An isoleucine on a short helix lay at the center of the site, a patch of helix, loop and strand on ubiquitin from Sulfolobaceae. The binder was an antibody Fv whose heavy and light chains both reached this residue.

Target sequence: MSKVIFFGPLVQAFNSKEIEVKGEDVLQVLKNVDKKGIILDLDNNTIRPGYIILINGVDWRIKGGKITDNDIIQIIPINHGG

Starting design: VH: QVQLQESGPGLVKPSETLSLTCTVSGFSVNDDANHWVRQAPGKGLEWLGVITDSGDTPYNTPFTSRLTISVDTSKNQFSLKLSSVTAADTAVYYCARLDDDLEFHWGQGTLVTVSS VL: EIVLTQSPDFQSVTPKEKVTITCRASQSIGISLHWYQQKPDQSPKLLIKHASTLISGIPSRFSGSGSGTDFTLTINSLEAEDAATYYCQQAFSIPITFGQGTKLEIK

Backbone model:
Amino acid sequence: MSKVIFFGPLVQAFNSKEIEVKGEDVLQVLKNVDKKGIILDLDNNTIRPGYIILINGVDWRIKGGKITDNDIIQIIPINHGG
Amino acid sequence: QVQLQESGPGLVKPSETLSLTCTVSGFSVNDDANHWVRQAPGKGLEWLGVITDSGDTPYNTPFTSRLTISVDTSKNQFSLKLSSVTAADTAVYYCARLDDDLEFHWGQGTLVTVSS
Amino acid sequence: EIVLTQSPDFQSVTPKEKVTITCRASQSIGISLHWYQQKPDQSPKLLIKHASTLISGIPSRFSGSGSGTDFTLTINSLEAEDAATYYCQQAFSIPITFGQGTKLEIK
């Protein structure tokens, strides 16, 4: 099981600061957590713009998308407004 | 124990394509994300792009139209192609791999000079 | 793009003195900041990952601190072999970016 940690308004949107979840990569993890498509573009199986996703503190595309047990995934919305 | 070794021509003519290969030993090239970084003589480090274990290829913005990173699994190699080169592309080119402990492992680097 | 600004660009230092190099990020990057040492004609060598975690095999005179936007690399008692250029690097967001470098020389 990996752990997803939500930041900012995502905490209220998912009714939790953190969730333990199964998944072998970031997209699979998000499919198991984000049923409403707040983060995921469900039609295109892609991540919507406006989020930083870290695996153990490193951008998920830099590390590679593979997820193992005890990985910590942080999802941080990027604030664009004033 | 992982080793990375850059190979390819040290001299490339302007307007042609710079082509480099990184040979990975100790691990499969598909196990991790594989990066290219360069350093112009006397200058700092510039990240070019990555090919991830899923095959995605995020490139640094100035290079999106000229850069291709690819993998050859059968040779345990990944490659860089940079088209339409100019003298500004003269640099030491490094391949690098990010391991599971989030440490970059770097090749020794290879100098590529763009000159007529 | 996250810009990393190092200070100073250059420093000439007497052996056994304390050296401090700073890195400032253009936005908060948490602790996703890493320090490298590079000697002439060599590839960069990782010293510290995640702002403060010392890499195995690196002398304990090296340390790192900071979070958010302000980070510091410290060499507590400079050795002659520490003459090099030092870079900070962030991995918080693509593209990966490096500071401009700090060249450290021995007086």
């Amino acid at each position: 099981m990996s752990k997803v940690i939500f930041f900012g308004p995502l905490v209220q949107a998912f009714n939790s600061k953190e969730i333990e979840v199964k998944g072998e990569d970031v997209l699979q993890v998000l499919k198991n957590v984000d049923k409403k498509g707040i983060i995921l573009d469900l039609d295109n199986n892609t991540i919507r713009p406006g989020y930083i996703i870290l695996i153990n503190g490193v951008d998920w595309r830099i590390k590679g998308g593979k997820i193992t047990d005890n990985d910590i995934i942080q999802i941080i919305p990027i604030n664009h407004g004033g | 124990q992982v080793q990375l070794q850059e190979s390819g021509p040290g001299l490339v003519k302007p307007s042609e394509t710079l082509s480099l290969t990184c040979t990975v030993s100790g691990f499969s090239v598909n196990d991790d994300a594989n990066h290219w970084v360069r350093q112009a003589p006397g200058k700092g480090l510039e990240w070019l792009g990555v090919i991830t274990d899923s095959g995605d290829t995020p490139y640094n913005t100035p290079f999106t139209s000229r850069l291709t990173i690819s993998v050859d699994t059968s040779k345990n190699q990944f490659s860089l192609k940079l088209s339409s080169v100019t003298a500004a592309d003269t640099a030491v080119y490094y391949c690098a791999r990010l391991d599971d402990d989030l440490e970059f492992h770097w090749g020794q680097g290879t100098l590529v000079t763009v000159s007529s | 793009e996250i810009v990393l600004t190092q200070s100073p660009d250059f420093q000439s230092v007497t052996p056994k003195e304390k050296v401090t190099i700073t890195c400032r990020a253009s936005q908060s990057i948490g602790i996703s900041l890493h320090w490298y040492q590079q000697k002439p004609d060599q590839s960069p060598k990782l010293l510290i990952k995640h702002a403060s975690t010392l890499i195995s095999g690196i002398p304990s005179r090296f340390s790192g601190s900071g979070s958010g936007t302000d980070f510091t690399l410290t060499i507590n008692s400079l050795e002659a072999e520490d003459a090099a250029t030092y870079y900070c690097q962030q991995a918080f967001s693509i593209p990966i970016t490096f500071g401009q470098g700090t060249k450290l020389e021995i007086k």

Every structure and effect described here came from a computational prediction, and none was measured. Numbering runs sequentially along each chain and follows no antibody scheme. Binder residues are labelled heavy or light, and all others belong to the target.

The first mutant changed D to G at heavy position 53, in CDR-H2, where the aspartate had hydrogen-bonded to the backbone of target G65. What this did to predicted binding, relative to the starting design, was reduce it. No reliable pose emerged, but glycine has no side chain to offer the target loop, and losing that bond was a plausible cause. The starting design remained the incumbent, the best so far and the parent of the next mutant.

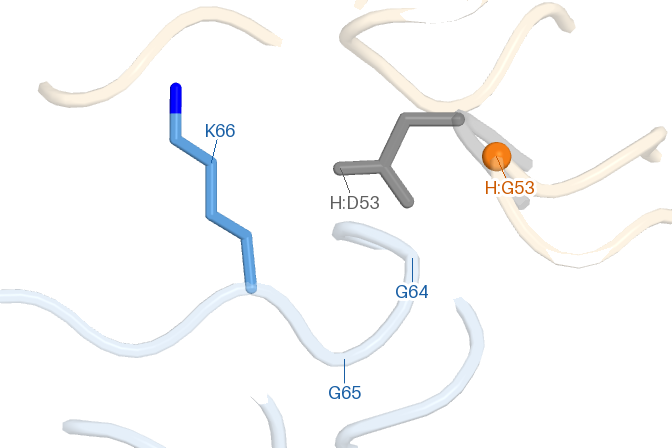
D to G at heavy position 53 is shown near target G64, G65 and K66, with the old side chain gray, the new orange and target residues blue. Dashes in these pictures mark polar contacts in a single prediction; some don't hold up in repeat predictions, and the text doesn't count them.

Next came two substitutions in CDR-L3, S to R at light position 93 and I to W at light position 94. The serine had grazed D59 and I62, while the isoleucine had rested against R61 and I62. Per the model, binding moved sharply downward. The complex could not be placed with confidence. Either large side chain may have crowded the helix.

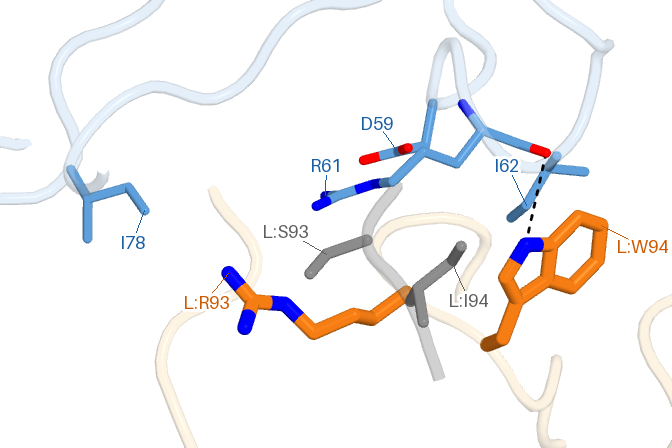
S to R at light position 93 and I to W at light position 94 appear with target D59, R61, I62 and I78.

In the same loop, I to Y at light position 96 replaced a side chain that lay against target I62. Predicted affinity worsened greatly. There was no dependable structure to inspect, but a space suited to isoleucine probably could not hold a long, rigid aromatic group.

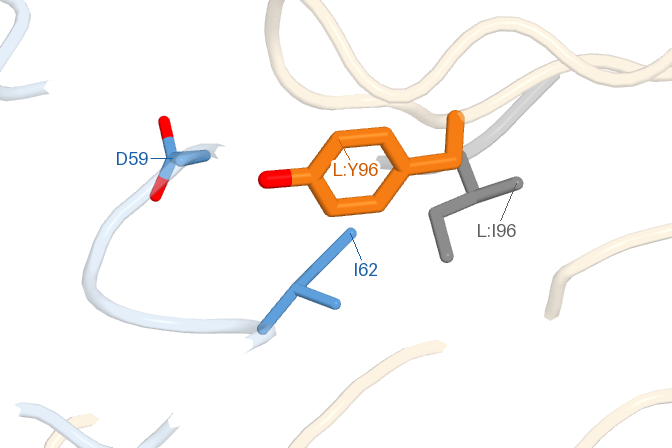
I to Y at light position 96 is shown beside target D59 and I62.

T to I at heavy position 52 altered a CDR-H2 residue that touched R61. The substitution was predicted to be highly beneficial for binding, and this mutant became the incumbent. The isoleucine kept R61 and also reached G64, while heavy A33 met K63 and light A91 met V58. Both threonine and isoleucine branch at the beta carbon, so the larger, nonpolar residue likely filled more space while preserving the local shape.

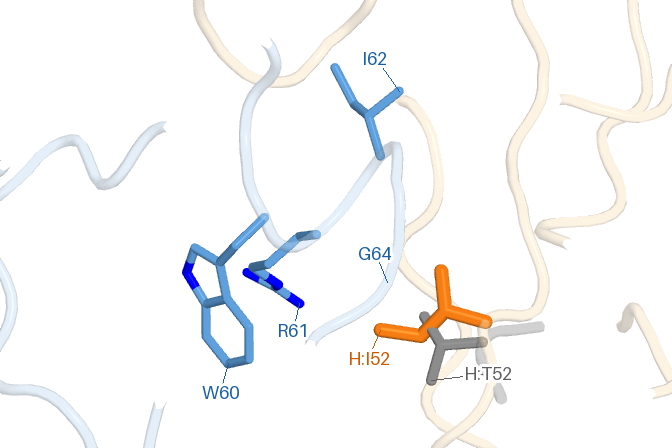
T to I at heavy position 52 appears with target W60, R61, I62 and G64.

D to S at heavy position 53 was paired with F to L at light position 92. The aspartate by now touched G64 and bonded to the backbones of G65 and K66, and the phenylalanine covered the target's strand residues I52, L54 and I76. Introducing the pair greatly decreased predicted affinity and left the pose uncertain. Shorter side chains may have fallen short of the loop, the hydrophobic strand surface, or both.

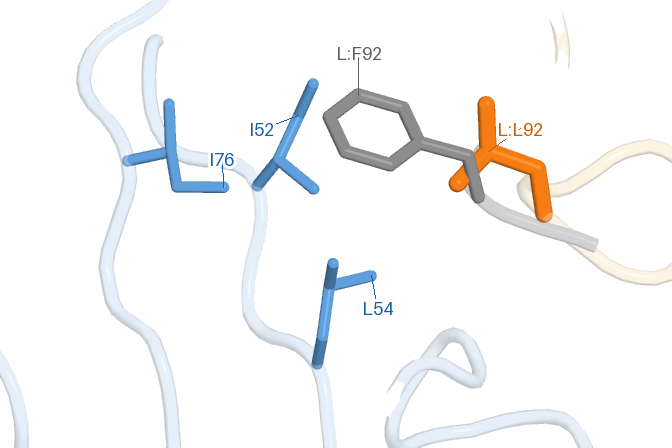
F to L at light position 92 is shown against target I52, L54 and I76.

I to L at heavy position 52 exchanged the residue touching R61 and G64 for its isomer. With leucine, the binder appeared in the model to bind far less tightly. It kept R61 but lost G64, and neighboring heavy D53 lost its hold on G64, G65 and K66. Moving the branch point by one carbon seemed enough to unsettle the next residue, so isoleucine stayed.

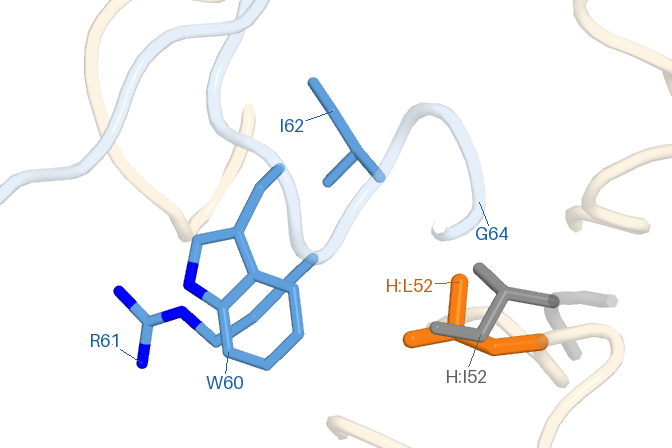
I to L at heavy position 52 appears with target W60, R61, I62 and G64.

Another mutant combined D to Q at heavy position 53 with I to W at light position 96, replacing contacts with the G64 to K66 loop and with I62, respectively. Its effect on computed binding was a large reduction. No trustworthy pose resulted. The earlier tyrosine at light position 96 suggested that crowding by tryptophan contributed, although glutamine could not be cleared.

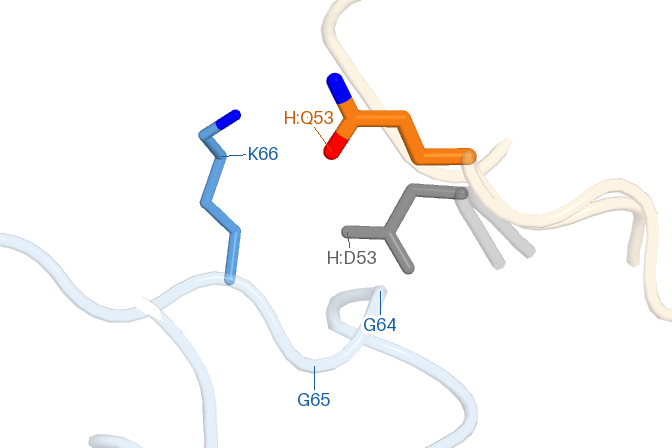
D to Q at heavy position 53 is shown near target G64, G65 and K66.

P to I at heavy position 58 accompanied L to N at heavy position 98. The proline had touched R61, and the leucine, in CDR-H3, had lain against I62 and K63. Modelled binding fell steeply from that of the incumbent, and the binding geometry was unresolved. A polar amide beside I62 may have been costly to bury, but neither substitution was tested alone.

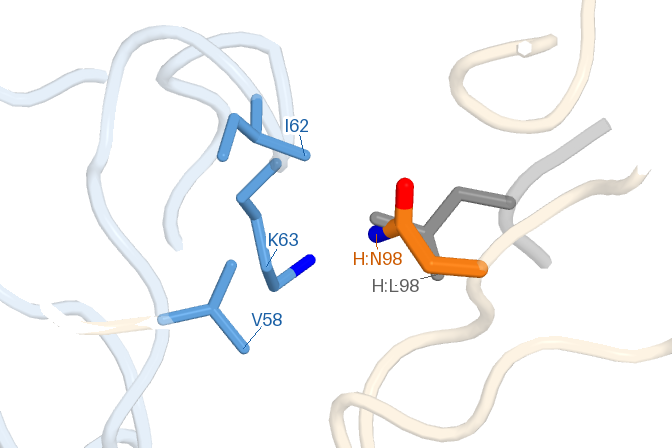
L to N at heavy position 98 appears with target V58, I62 and K63.

I to T at light position 94 replaced a residue that, in the incumbent, leaned on R61. Predicted affinity improved, and the threonine was carried forward. It touched both R61 and I62, and its backbone formed a hydrogen bond to D59. The smaller side chain perhaps allowed the main chain to settle closer to the target.

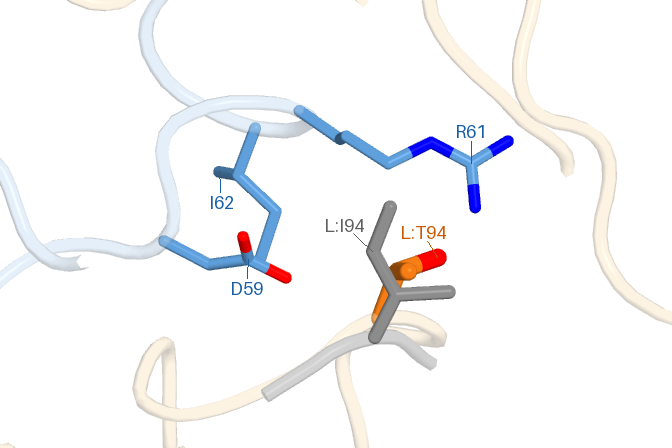
I to T at light position 94 is shown beside target D59, R61 and I62.

P to F at heavy position 58 was combined with L to N at heavy position 102. The proline had contacted R61, and the leucine N56, V58 and K63. The pair was likely beneficial for binding, according to the model, and became the incumbent. The phenylalanine lay against W60 and R61, while the asparagine kept V58 and hydrogen-bonded to K63 and the backbone of N56. Heavy I52 traded R61 for W60, and the backbone of heavy D100 bonded to K63. Aromatic packing, better polar matching, or both could have supplied the gain.

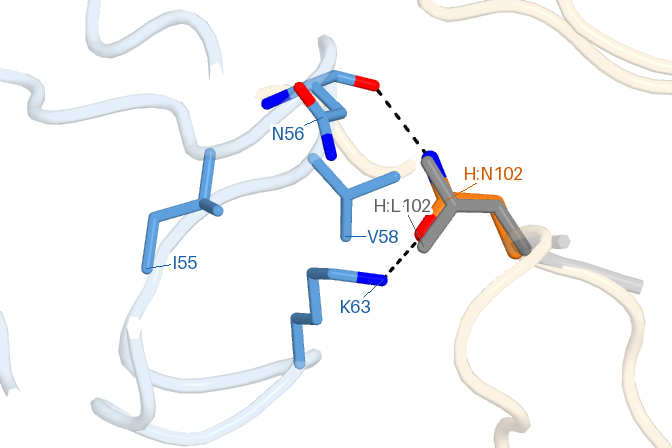
L to N at heavy position 102 appears with target I55, N56, V58 and K63.

A to W at heavy position 33, in CDR-H1, came with T to R at light position 94. The alanine had touched K63, and the threonine had engaged D59, R61 and I62, now including a hydrogen bond to R61. Introducing both decreased expected affinity severely, with no credible pose. Tryptophan may have lacked room, or arginine may have been repelled by R61.

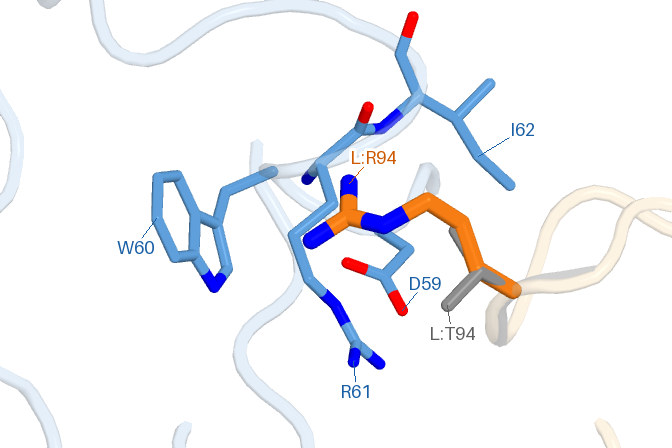
T to R at light position 94 is laid onto the earlier design's pose, with target D59, W60, R61 and I62.

F to G at light position 92 and I to N at light position 96 replaced the ring covering target I52, L54 and I76 and a side chain touching I62. With these, the modelled binder appeared to hold the target much less tightly. Glycine only skimmed the surface, although asparagine still met I62. Light T94 lost its bond to D59 and its contact with I62, while heavy D100 gained a salt bridge to K66. That charge pair apparently could not make up for the lost hydrophobic burial.

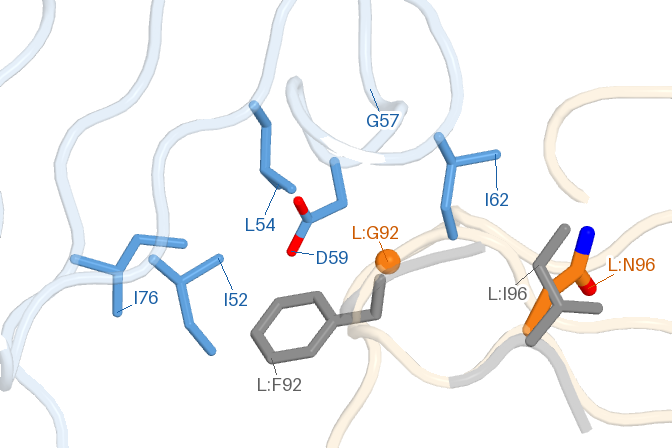
F to G at light position 92 and I to N at light position 96 appear with target I52, L54, G57, D59, I62 and I76.

In CDR-H3, D to E at heavy position 99 joined N to I at heavy position 102. The aspartate had brushed K63, whereas the asparagine had touched V58 and bonded to N56 and K63. What the pair did to predicted binding was reduce it. Glutamate found no stable contact, isoleucine retained only V58, and heavy D100 lost its bond to K63. The missing hydrogen bonds offered a reasonable explanation, though the two effects could not be separated.

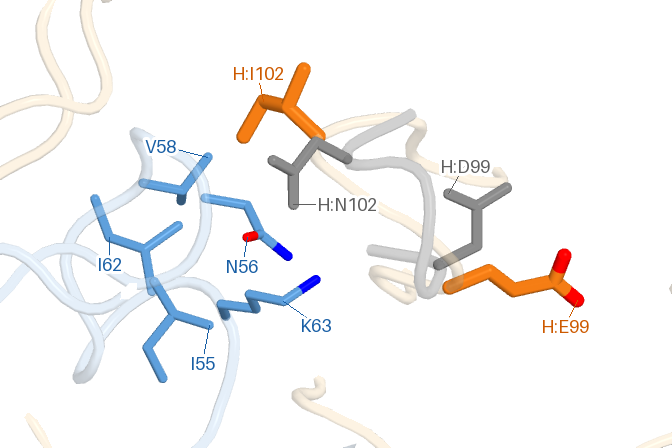
D to E at heavy position 99 and N to I at heavy position 102 appear with target I55, N56, V58, I62 and K63.

D to H at heavy position 53 again replaced the aspartate holding the G64 to K66 loop. Per the model, binding moved neither up nor down appreciably, and aspartate was kept. Histidine bonded to the backbone of G64 and lay against K66, while other contacts were both gained and lost. Set beside the glycine mutant, this suggested that engaging the loop mattered more than carrying a negative charge.

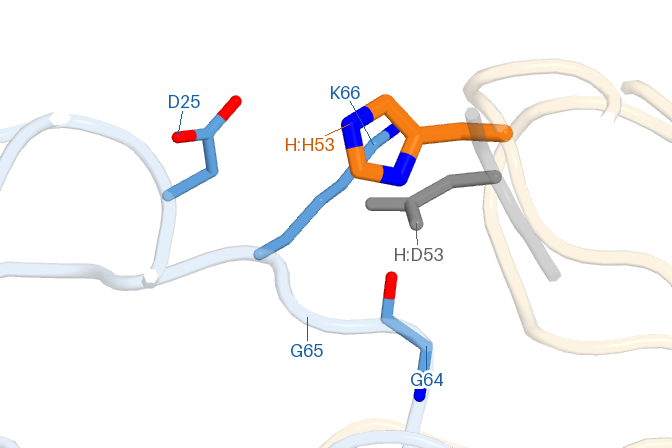
D to H at heavy position 53 is shown near target D25, G64, G65 and K66.

T to E at light position 94 changed the residue contacting D59, R61 and I62. Computed affinity was roughly maintained, so the incumbent stood. Glutamate preserved the backbone bond and the packing, and formed a salt bridge with R61. The cost of stripping water from the charges may have cancelled their attraction.

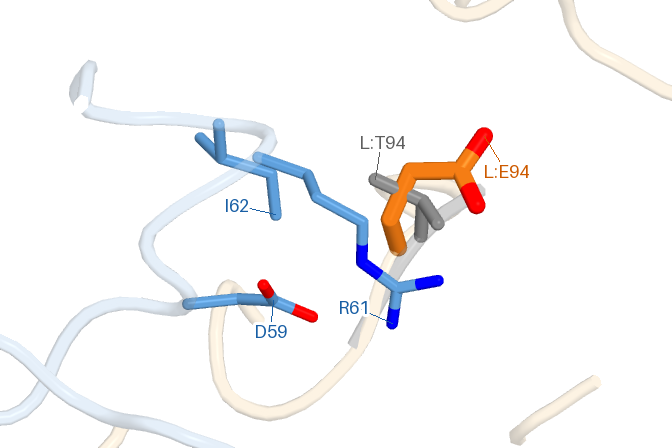
T to E at light position 94 appears with target D59, R61 and I62.

G to L at light position 30, in CDR-L1, was paired with A to L at light position 91. The glycine had made no lasting contact, while the alanine had touched V58 and I62 and shared a backbone-to-backbone hydrogen bond with D59. The pair was predicted to benefit binding and became the incumbent. Light L30 reached F7, and light L91 kept the alanine's contacts. A wider hydrophobic footprint or a snugger center could each have helped.

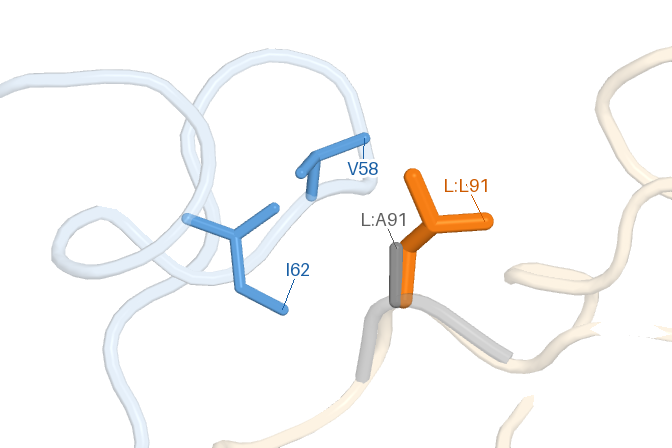
A to L at light position 91 is shown against target V58 and I62.

F to Y at heavy position 58 added a hydroxyl to the ring lying on W60 and R61. Introducing it left predicted affinity essentially unchanged, and phenylalanine stayed. Tyrosine kept R61, but both it and heavy I52 lacked contact with W60, and light T94 lost its hydrogen bond to R61. The contacts did not explain why these losses cost so little.

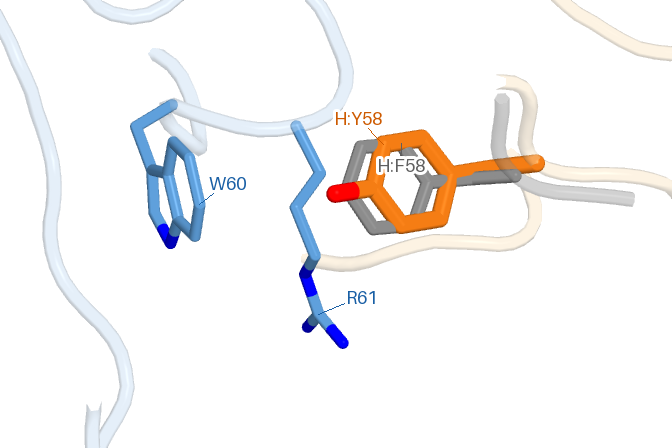
F to Y at heavy position 58 appears with target W60 and R61.

H to V at heavy position 35 replaced a CDR-H1 histidine that both touched I62 and hydrogen-bonded to its backbone. With valine, the binder was predicted to bind far less tightly. The new residue made no persistent contact, and heavy A33, heavy I52 and heavy D53 each lost packing. Valine was presumably too short to reach I62, and its side chain could not supply the bond.

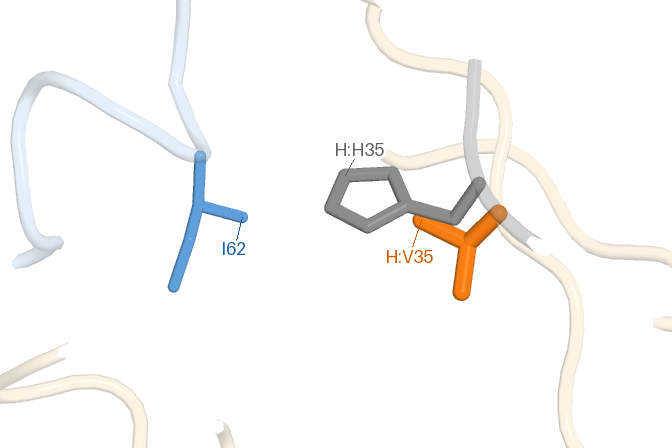
H to V at heavy position 35 is shown beside target I62.

The best design overall therefore carried heavy I52, heavy F58 and heavy N102 with light L30, light L91 and light T94. It was predicted to bind far better than the start, and its interface was modelled with confidence.

Final design: VH: QVQLQESGPGLVKPSETLSLTCTVSGFSVNDDANHWVRQAPGKGLEWLGVIIDSGDTFYNTPFTSRLTISVDTSKNQFSLKLSSVTAADTAVYYCARLDDDNEFHWGQGTLVTVSS VL: EIVLTQSPDFQSVTPKEKVTITCRASQSILISLHWYQQKPDQSPKLLIKHASTLISGIPSRFSGSGSGTDFTLTINSLEAEDAATYYCQQLFSTPITFGQGTKLEIK

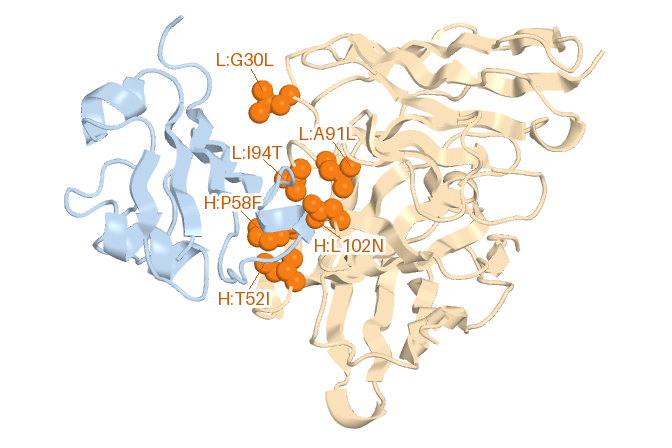
The whole final complex is shown with the target pale blue, the binder pale orange and the side chains that differ from the start as orange spheres.

The predictions favored a binder that enclosed target I62 with aliphatic side chains at heavy position 98 and light positions 91 and 96, and bonded to its backbone through heavy H35. They favored isoleucine at heavy position 52, followed by aspartate or histidine to engage the loop backbone, and threonine or glutamate at light position 94 beside R61. Paired substitutions gave less direct support to phenylalanine at light position 92 over the strands, an aromatic ring at heavy position 58, asparagine at heavy position 102 and leucine at light position 30.

The predictions argued against leucine at heavy position 52, glycine at heavy position 53, valine at heavy position 35 and aromatic bulk at light position 96. With less certainty, they also disfavored tryptophan or arginine at light position 94 and smaller residues at light position 92.